An arginine on a loop of the target lies at the heart of this site, where both chains of the starting antibody Fv close around it. The target is a class I adenylate-forming enzyme family protein from Actinomycetes, and the sequence may represent a single domain of it.

Target: MGRFDEDGYLYVVDRMKDLIIRGGFNVFPRDVEDALLEHDAVAAAAVVGVPDEKSGEEVVAVVALHPGASAGGEDLVAFAQDRLARYKYPREVRIVEAIPLTSVGKTDRKAVRALVRG

Starting design: VH: EVQLVESGGGLMRPGGSLKLSCAASGFTFSNYDFSWVRQTPEKRLEWVAYIRYTPYGTYYADTEKGRFTISRDNAKNTLYLQLSSLKIEDTAMYYCVREDILSPDGAYWGQGTSVTVSS VL: DIKMTQSPSSMYASLGERVTFTCKASQDIDNFVSWFQQRPGKSPKTLIYRASNLDDGVPSRFSGSGSGQDYSLTISSLEYEDMGVYFCLQDYMYPLTFGGGTKLELK

A model of the two together, with the target as the first chain:
């Protein structure tokens, strides 16, 4: 129970550090990433907030496809729109060769934000 | 004062095409999202299409996918709906609706433009 | 798709009466509900957004409430100008869906 409770606590803390606040609404990247991963073509997804004049932050995703798979960014936005509340879905999805990783093999969200902003 | 004025409606046969326009004034057009909503002769309201304030965000109701195209020209403060392959069930009053899911402001409705499809 | 159910399709009420409209969603929609009034021959007008916020210029006799799947619009004291059809809308998920409307008639 203690390990499970500590694991539950650690999970909650990790989600909060990546929190996107879009127009006053809380968007957890994992919820959006999980929705995108339901698409058969999607091998990996990374979701970040980027500065936006209207909403403060905007939800943007970067996706790597399975080898040989085909999907467009707009198709993946529509896929997410069907599965997520209107305030959560990524307004842009970019297809990349690989998701940026840190030296320990975790998603490098700072690198993802830099890539999206261009 | 906020204004939304729709135009371009008319009487059409099935299979025809129309382009509806919505001229907007009294607010910063480029800061808002828009929808087209139609009202059937039975008075039911049906959401048709949505366009985000940036040019790359659209979403369509399933019954209109592939037949209708929503677009906007921010320089002209004008929203458009291209109707193609018209069916009798597309007969409705078509409303331009300004909406902003992020704003506490309620939706603003235009006066509507009538589309009638009959053989 | 999220179904918005308004029933009955019409109701009758007297001037000064308290009137309540109800709208039920087929799932939890987290207060993403708007209410509209459509007077005879006019376009719809927003009354309430996000379940309980009064839109600008709407008389204070209108109020919205509810949570989860169950939402209500109340007119505290009915006036002649309130005749028309009242619709709810969910804008929580695509596609946006309206209730079937409730027609309010005076008598």
């Amino acid at each position: 129970m203690g390990r499970f409770d500590e694991d539950g606590y650690l999970y909650v803390v990790d989600r909060m550090k990546d929190l996107i606040i879009r127009g006053g609404f809380n968007v957890f990247p994992r919820d959006v990433e999980d929705a995108l991963l339901e698409h058969d073509a999607v091998a990996a997804a990374a979701v970040v907030g980027v500065p936006d004049e209207k909403s403060g932050e905007e939800v943007v995703a970067v996706v790597a496809l399975h080898p040989g798979a085909s999907a467009g960014g707009e198709d993946l936005v529509a896929f997410a729109q069907d599965r997520l509340a209107r305030y959560k879905y990524p307004r842009e999805v970019r297809i990349v060769e690989a998701i940026p990783l840190t030296s320990v093999g975790k998603t490098d969200r700072k690198a993802v934000r830099a890539l999206v902003r261009g | 004062e906020v204004q939304l004025v729709e135009s371009g409606g008319g009487l059409m046969r099935p299979g025809g095409s129309l382009k509806l326009s919505c001229a907007a004034s009294g607010f910063t057009f480029s800061n808002y999202d828009f929808s087209w909503v139609r009202q059937t002769p039975e008075k039911r309201l049906e959401w048709v299409a949505y366009i985000r304030y940036t040019p790359y965000g659209t979403y369509y109701a399933d019954t209109e996918k592939g037949r209708f195209t929503i677009s906007r020209d921010n320089a002209k403060n004008t929203l458009y709906l291209q109707l193609s392959s018209l069916k009798i069930e597309d007969t409705a009053m078509y409303y331009c609706v300004r909406e902003d899911i992020l704003s506490p402001d309620g939706a603003y409705w235009g006066q509507g433009t009538s589309v009638t499809v009959s053989s | 798709d999220i179904k918005m159910t308004q029933s009955p399709s019409s109701m009758y009420a007297s001037l000064g009466e308290r009137v309540t409209f109800t709208c039920k969603a087929s799932q939890d929609i987290d207060n993403f509900v708007s209410w509209f009034q459509q007077r005879p021959g006019k376009s719809p007008k927003t009354l309430i957004y996000r379940a309980s916020n009064l839109d600008d210029g709407v008389p204070s006799r209108f109020s919205g409430s509810g949570s989860g799947q169950d939402y209500s619009l109340t007119i505290s004291s009915l006036e002649y100008e309130d005749m028309g059809v009242y619709f709810c809308l969910q804008d929580y998920m695509y596609p946006l869906t309206f209730g079937g409307g409730t027609k309010l008639e005076l008598k």

All structures and binding outcomes here come from computation, not experiment. Residues are numbered sequentially along each chain, without an antibody numbering scheme.

At the start that arginine, target R86, forms salt bridges with heavy-chain E99 and light-chain D91 and lies against heavy-chain I101 and light-chain Y94 and L96. Elsewhere, target K54 pairs with heavy-chain D100, and target F25 and Y87 meet light-chain F32.

## Step 1: Heavy-chain Y53

Replacing Y with R at heavy-chain position 53, in CDR-H2, is predicted to make little difference. The tyrosine hydrogen-bonds to target D52 and rests against target K54. Arginine forms a salt bridge with D52, but gives up the K54 packing and brings a positive charge near target R22. The gain and the costs may cancel, and tyrosine stays.

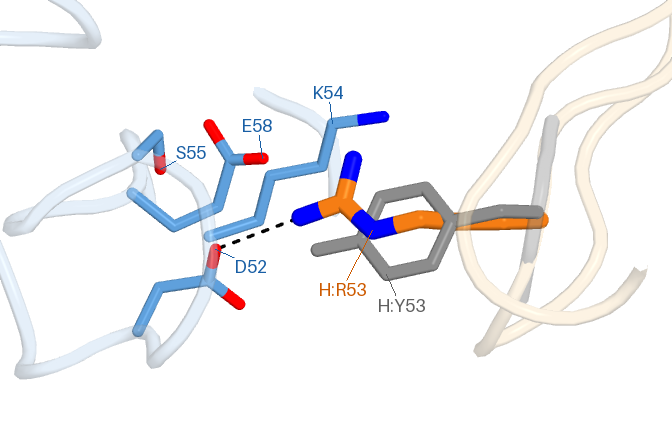
Y to R at heavy-chain position 53, with the old side chain gray, the new one orange and target D52, K54, S55 and E58 blue. The close-ups each come from a single predicted structure, whose polar contacts are dashed; the discussion ignores those that don't recur across predictions.

## Step 2: Heavy-chain T58

With T to I at heavy-chain position 58, the design is predicted to bind more weakly. Either side chain at this CDR-H2 position only grazes target Q81, so the contacts do not explain the loss. Threonine is retained.

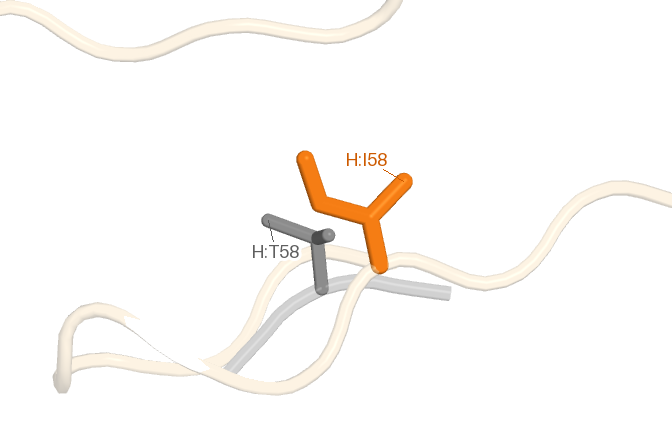
T to I at heavy-chain position 58, with no target residue near enough to draw.

## Step 3: Heavy-chain E99

E to D at heavy-chain position 99, in CDR-H3, is predicted to be harmless. Aspartate is shorter by a methylene group yet preserves the salt bridge to target R86, which suggests some latitude in how far the acid must reach. With no clear gain, the starting design stands.

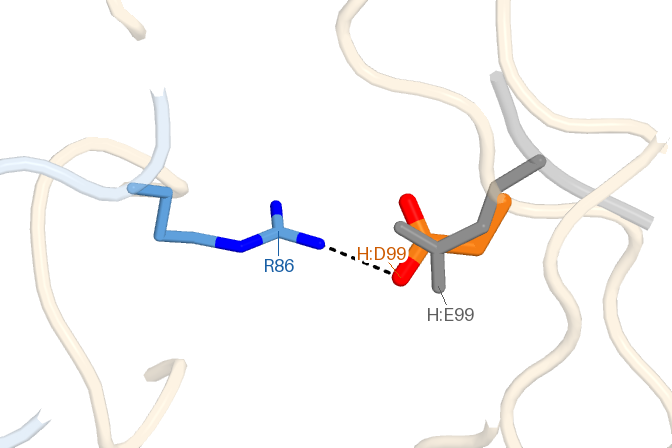
E to D at heavy-chain position 99, beside target R86.

## Step 4: Heavy-chain S103

The replacement of S with L at heavy-chain position 103 is predicted to be helpful. This CDR-H3 serine has no lasting contact with the target, whereas leucine settles against target K54. Lysine carries a long hydrocarbon stem below its charge, a plausible partner for a nonpolar side chain. The leucine variant becomes the best design so far.

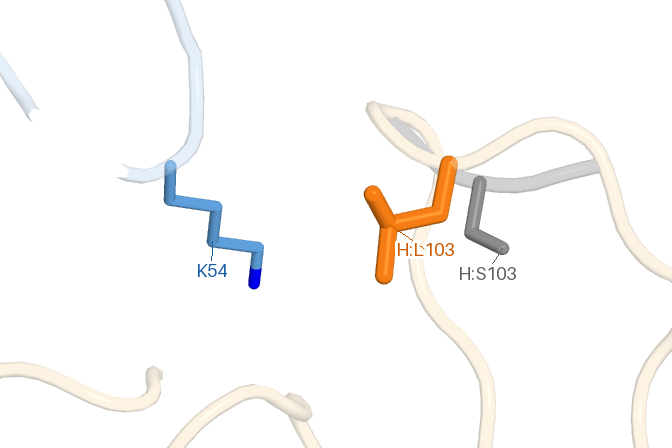
S to L at heavy-chain position 103, beside target K54.

## Step 5: Heavy-chain G57

G to L at heavy-chain position 57, in CDR-H2, gives a design predicted to bind more tightly. Glycine has no side chain and makes no consistent contact. Leucine reaches target V77, on a helix, and target R91, probably covering nonpolar surface that was left unused. It is carried forward along with heavy-chain L103.

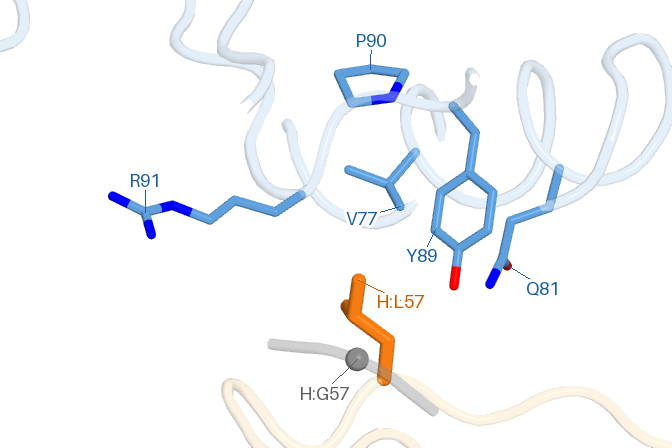
G to L at heavy-chain position 57, with target V77, Q81, Y89, P90 and R91.

## Step 6: Heavy-chain R52

After R to K at heavy-chain position 52, the antibody is less likely to bind, by the model. In the best design so far, this CDR-H2 arginine forms a salt bridge with target E58 while lying near the like charge of target R22. Lysine does the same, so the contacts leave the difference unexplained, although the loss of arginine's broad, flat end group may matter. The replacement is dropped.

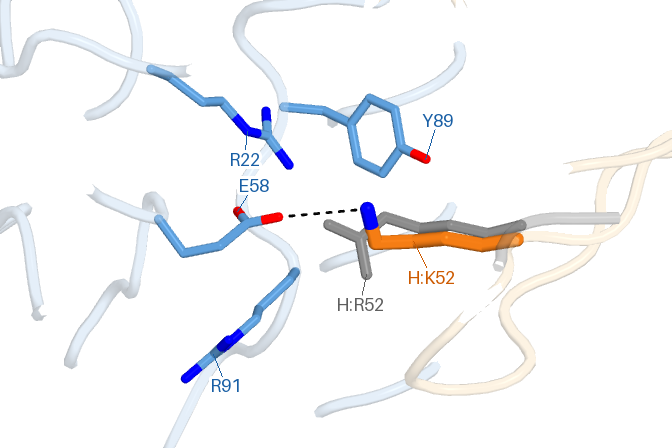
R to K at heavy-chain position 52, with target R22, E58, Y89 and R91.

## Step 7: Heavy-chain R52 again

R to Y at heavy-chain position 52 leaves predicted binding about level. The salt bridge to target E58 disappears, as does the like-charge approach to target R22. Tyrosine instead hydrogen-bonds to both and leans on target R91. A flat side chain with a polar tip appears able to serve here without a positive charge, but it offers no advantage and arginine remains.

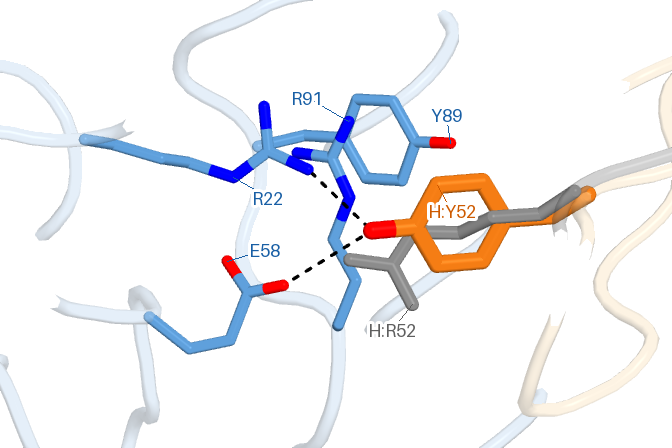
R to Y at heavy-chain position 52, with target R22, E58, Y89 and R91.

## Step 8: Heavy-chain L57

Changing L to F at heavy-chain position 57 is predicted to be harmful. Phenylalanine meets target V77 and R91 just as leucine does, so no lost partner accounts for the result. The larger, rigid ring may fit this surface less well than a branched aliphatic chain. Leucine is kept.

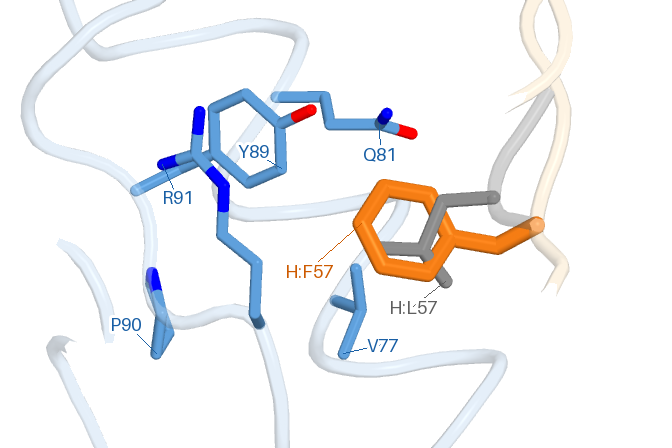
L to F at heavy-chain position 57, with target V77, Q81, Y89, P90 and R91.

## Step 9: Light-chain Y94

Weaker binding is predicted for Y to E at light-chain position 94, in CDR-L3. The tyrosine lies across target Q81, R86 and Y89. Glutamate still packs against R86 and Y89, and adds a salt bridge to R86 and hydrogen bonds to Q81 and Y89. These polar bonds may not repay the cost of removing the ring and drawing a carboxylate out of water, and the replacement is not adopted.

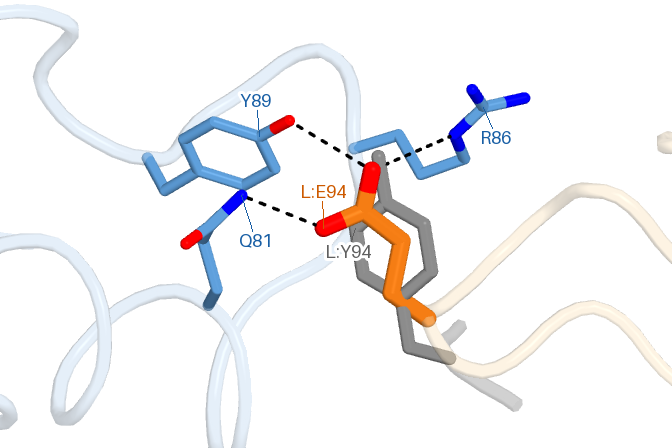
Y to E at light-chain position 94, with target Q81, R86 and Y89.

## Step 10: Heavy-chain P104

P to N at heavy-chain position 104 makes binding less likely, by the model. Neither residue holds a steady contact with the target, though light-chain R50 loses its packing against target F25. Proline restricts the backbone, so its removal may loosen CDR-H3, but the contacts alone do not establish a cause. Proline stays.

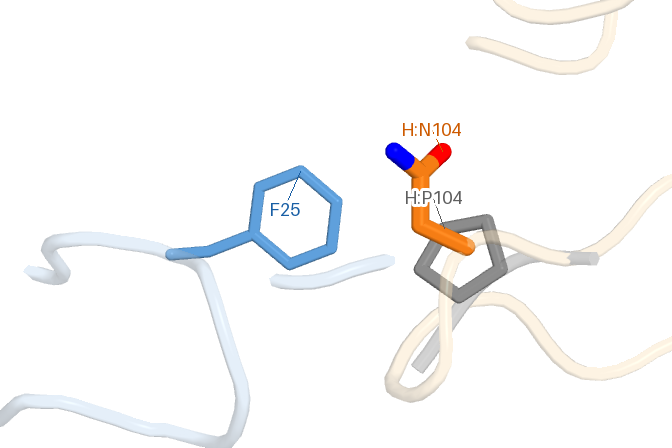
P to N at heavy-chain position 104, near target F25.

## Step 11: Heavy-chain Y50

The design with Y to F at heavy-chain position 50, in CDR-H2, is predicted to bind more tightly. Both rings only brush target R86 and Y89, and the contact changes occur elsewhere: light-chain Y94 gains a hydrogen bond to target Y89, while light-chain R50 comes away from target F25. Removing the hydroxyl may let the neighboring tyrosines pair more favorably. Heavy-chain F50 joins L57 and L103 in the best design so far.

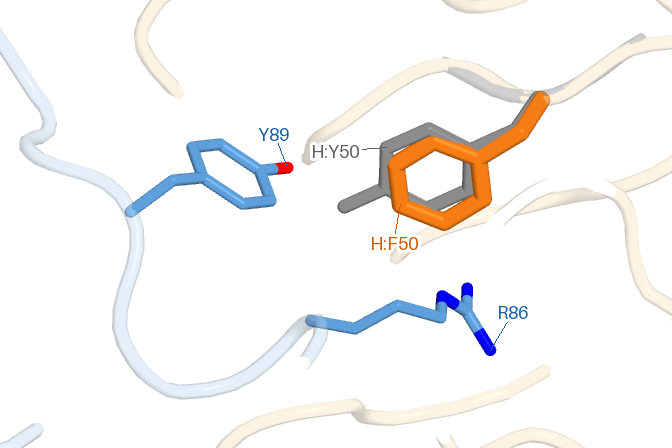
Y to F at heavy-chain position 50, with target R86 and Y89.

## Step 12: Light-chain Y92

Y to F at light-chain position 92, in CDR-L3, is predicted to be harmless. Both residues rest on target A85 and form a backbone-to-backbone hydrogen bond with target R86. Neither interaction needs the hydroxyl, which probably explains the even result. The design keeps its tyrosine.

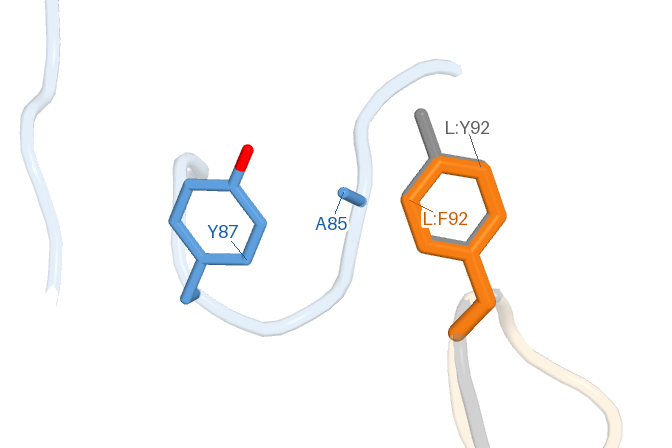
Y to F at light-chain position 92, with target A85 and Y87.

## Step 13: Heavy-chain L57 again

L to V at heavy-chain position 57 lowers the predicted binding strength. Leucine now spans target V77, Y89 and R91. The shorter valine keeps Y89 and R91 but no longer reaches V77, and a new backbone hydrogen bond between heavy-chain T58 and target Q81 apparently does not compensate. Taken with the glycine and phenylalanine results, this suggests that the position needs both the reach and the shape of leucine, which is retained.

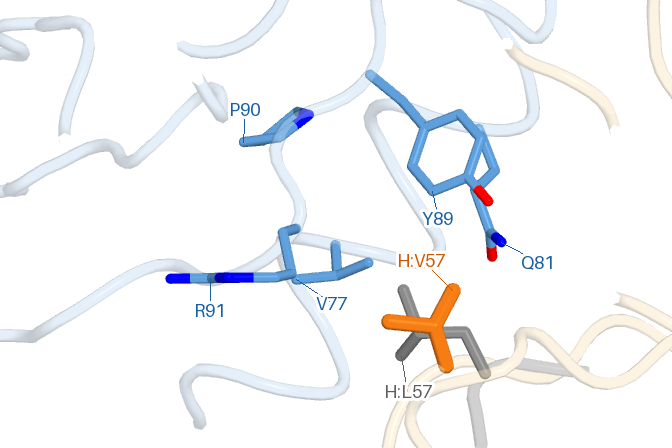
L to V at heavy-chain position 57, with target V77, Q81, Y89, P90 and R91.

## Step 14: Heavy-chain L102

In CDR-H3, L to F at heavy-chain position 102 is predicted to be harmful. Leucine sits against target R22 and Y87, and its backbone hydrogen-bonds to that of target G24. Phenylalanine extends the packing to target G23 and F25 but loses this bond. Its heavy-chain neighbors also lose contacts, L103 with target G23 and P104 with target F25.

Light-chain R50 regains target F25 and light-chain D91 adds a backbone hydrogen bond to target R86, evidently without making up the difference. The ring may be crowding its own loop off the surface, and leucine remains.

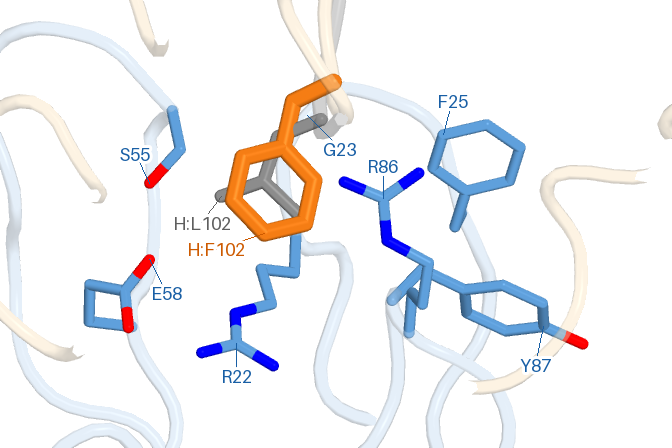
L to F at heavy-chain position 102, with target R22, G23, F25, S55, E58, R86 and Y87.

## Step 15: Light-chain Y94 again

With Y to D at light-chain position 94, the antibody is predicted to bind far more weakly. Aspartate keeps the hydrogen bond to target Y89 and the contact with target R86, where it adds a salt bridge, but it no longer packs against target Q81 or Y89. Heavy-chain P55, Y59 and L103 also lose packing with target R91, D82 and K54, respectively. Both acids tried here fall short despite pairing with R86, suggesting that the ring's broad coverage is worth more than another charge. Tyrosine is kept.

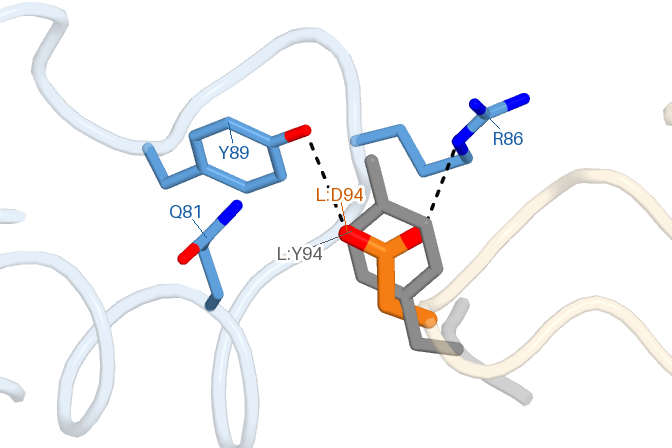
Y to D at light-chain position 94, with target Q81, R86 and Y89.

## Step 16: Light-chain D91

D to M at light-chain position 91, in CDR-L3, leaves the design much less likely to bind, by the model. By this stage the aspartate only skims target R86, as does methionine, so direct contacts say little. The losses appear in the heavy chain, where L57, I101 and P104 part from target Y89, Y87 and F25, respectively. A longer, uncharged side chain may disturb how the two chains assemble around R86. The replacement is discarded.

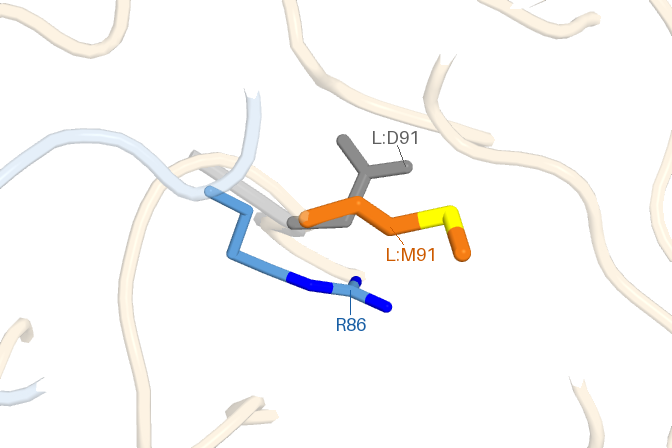
D to M at light-chain position 91, beside target R86.

## Step 17: Heavy-chain P55

P to A at heavy-chain position 55, in CDR-H2, is predicted to be very harmful. Proline lies against target R91, while alanine finds no stable contact and the antibody shifts on the target. Target K54 loses its backbone hydrogen bond with heavy-chain N31 and its salt bridge with heavy-chain D100, and heavy-chain I101 leaves target R86. The proline may supply both local packing and a loop shape that sets the pose, and it stays.

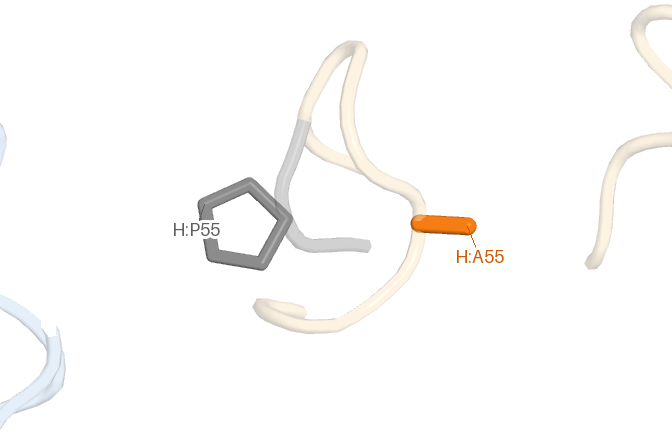
P to A at heavy-chain position 55, with the old binder laid onto the new pose and no target residue near enough to draw.

## The resulting design

The best design overall carries three heavy-chain replacements: Y to F at position 50, G to L at position 57 and S to L at position 103. It is predicted to bind far more tightly than the starting design, and its interface is modelled with confidence.

Final design: VH: EVQLVESGGGLMRPGGSLKLSCAASGFTFSNYDFSWVRQTPEKRLEWVAFIRYTPYLTYYADTEKGRFTISRDNAKNTLYLQLSSLKIEDTAMYYCVREDILLPDGAYWGQGTSVTVSS VL: DIKMTQSPSSMYASLGERVTFTCKASQDIDNFVSWFQQRPGKSPKTLIYRASNLDDGVPSRFSGSGSGQDYSLTISSLEYEDMGVYFCLQDYMYPLTFGGGTKLELK

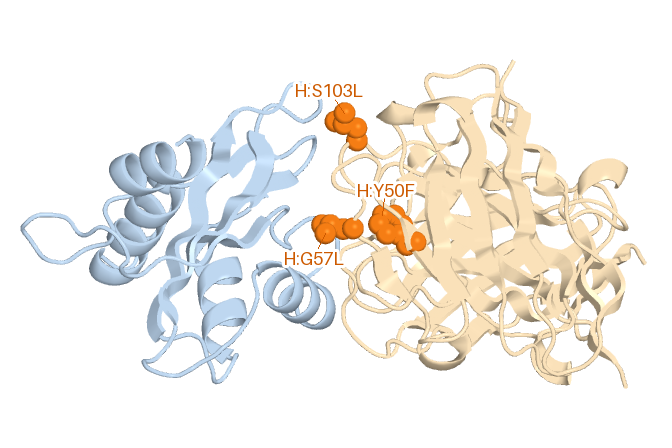
The whole final complex, with the target pale blue, the binder pale orange and the side chains that differ from the start as orange spheres.

## What the predictions favor

The predictions favor a binder that surrounds target R86 with both charge and packing. That means an acid, E or D, at heavy-chain position 99, aspartate over methionine at light-chain position 91, and tyrosine over either acid at light-chain position 94. Light-chain position 92 accepts Y or F, while heavy-chain position 50 does better without the hydroxyl.

Around this center, the model prefers leucine at heavy-chain position 57 against target V77, Y89 and R91, at position 102 against target R22 and Y87, and at position 103 against target G23 and K54. Heavy-chain positions 52 and 53, which face mixed charges, each take R or Y.

The predictions argue against phenylalanine at heavy-chain positions 57 and 102, valine at 57, lysine at 52 and isoleucine at 58. They also favor keeping heavy-chain P104 and especially P55, probably because these prolines hold their loops in shape. No replacement that adds a salt bridge improves predicted binding here, and the gains all come with nonpolar side chains that appear to fit the available space.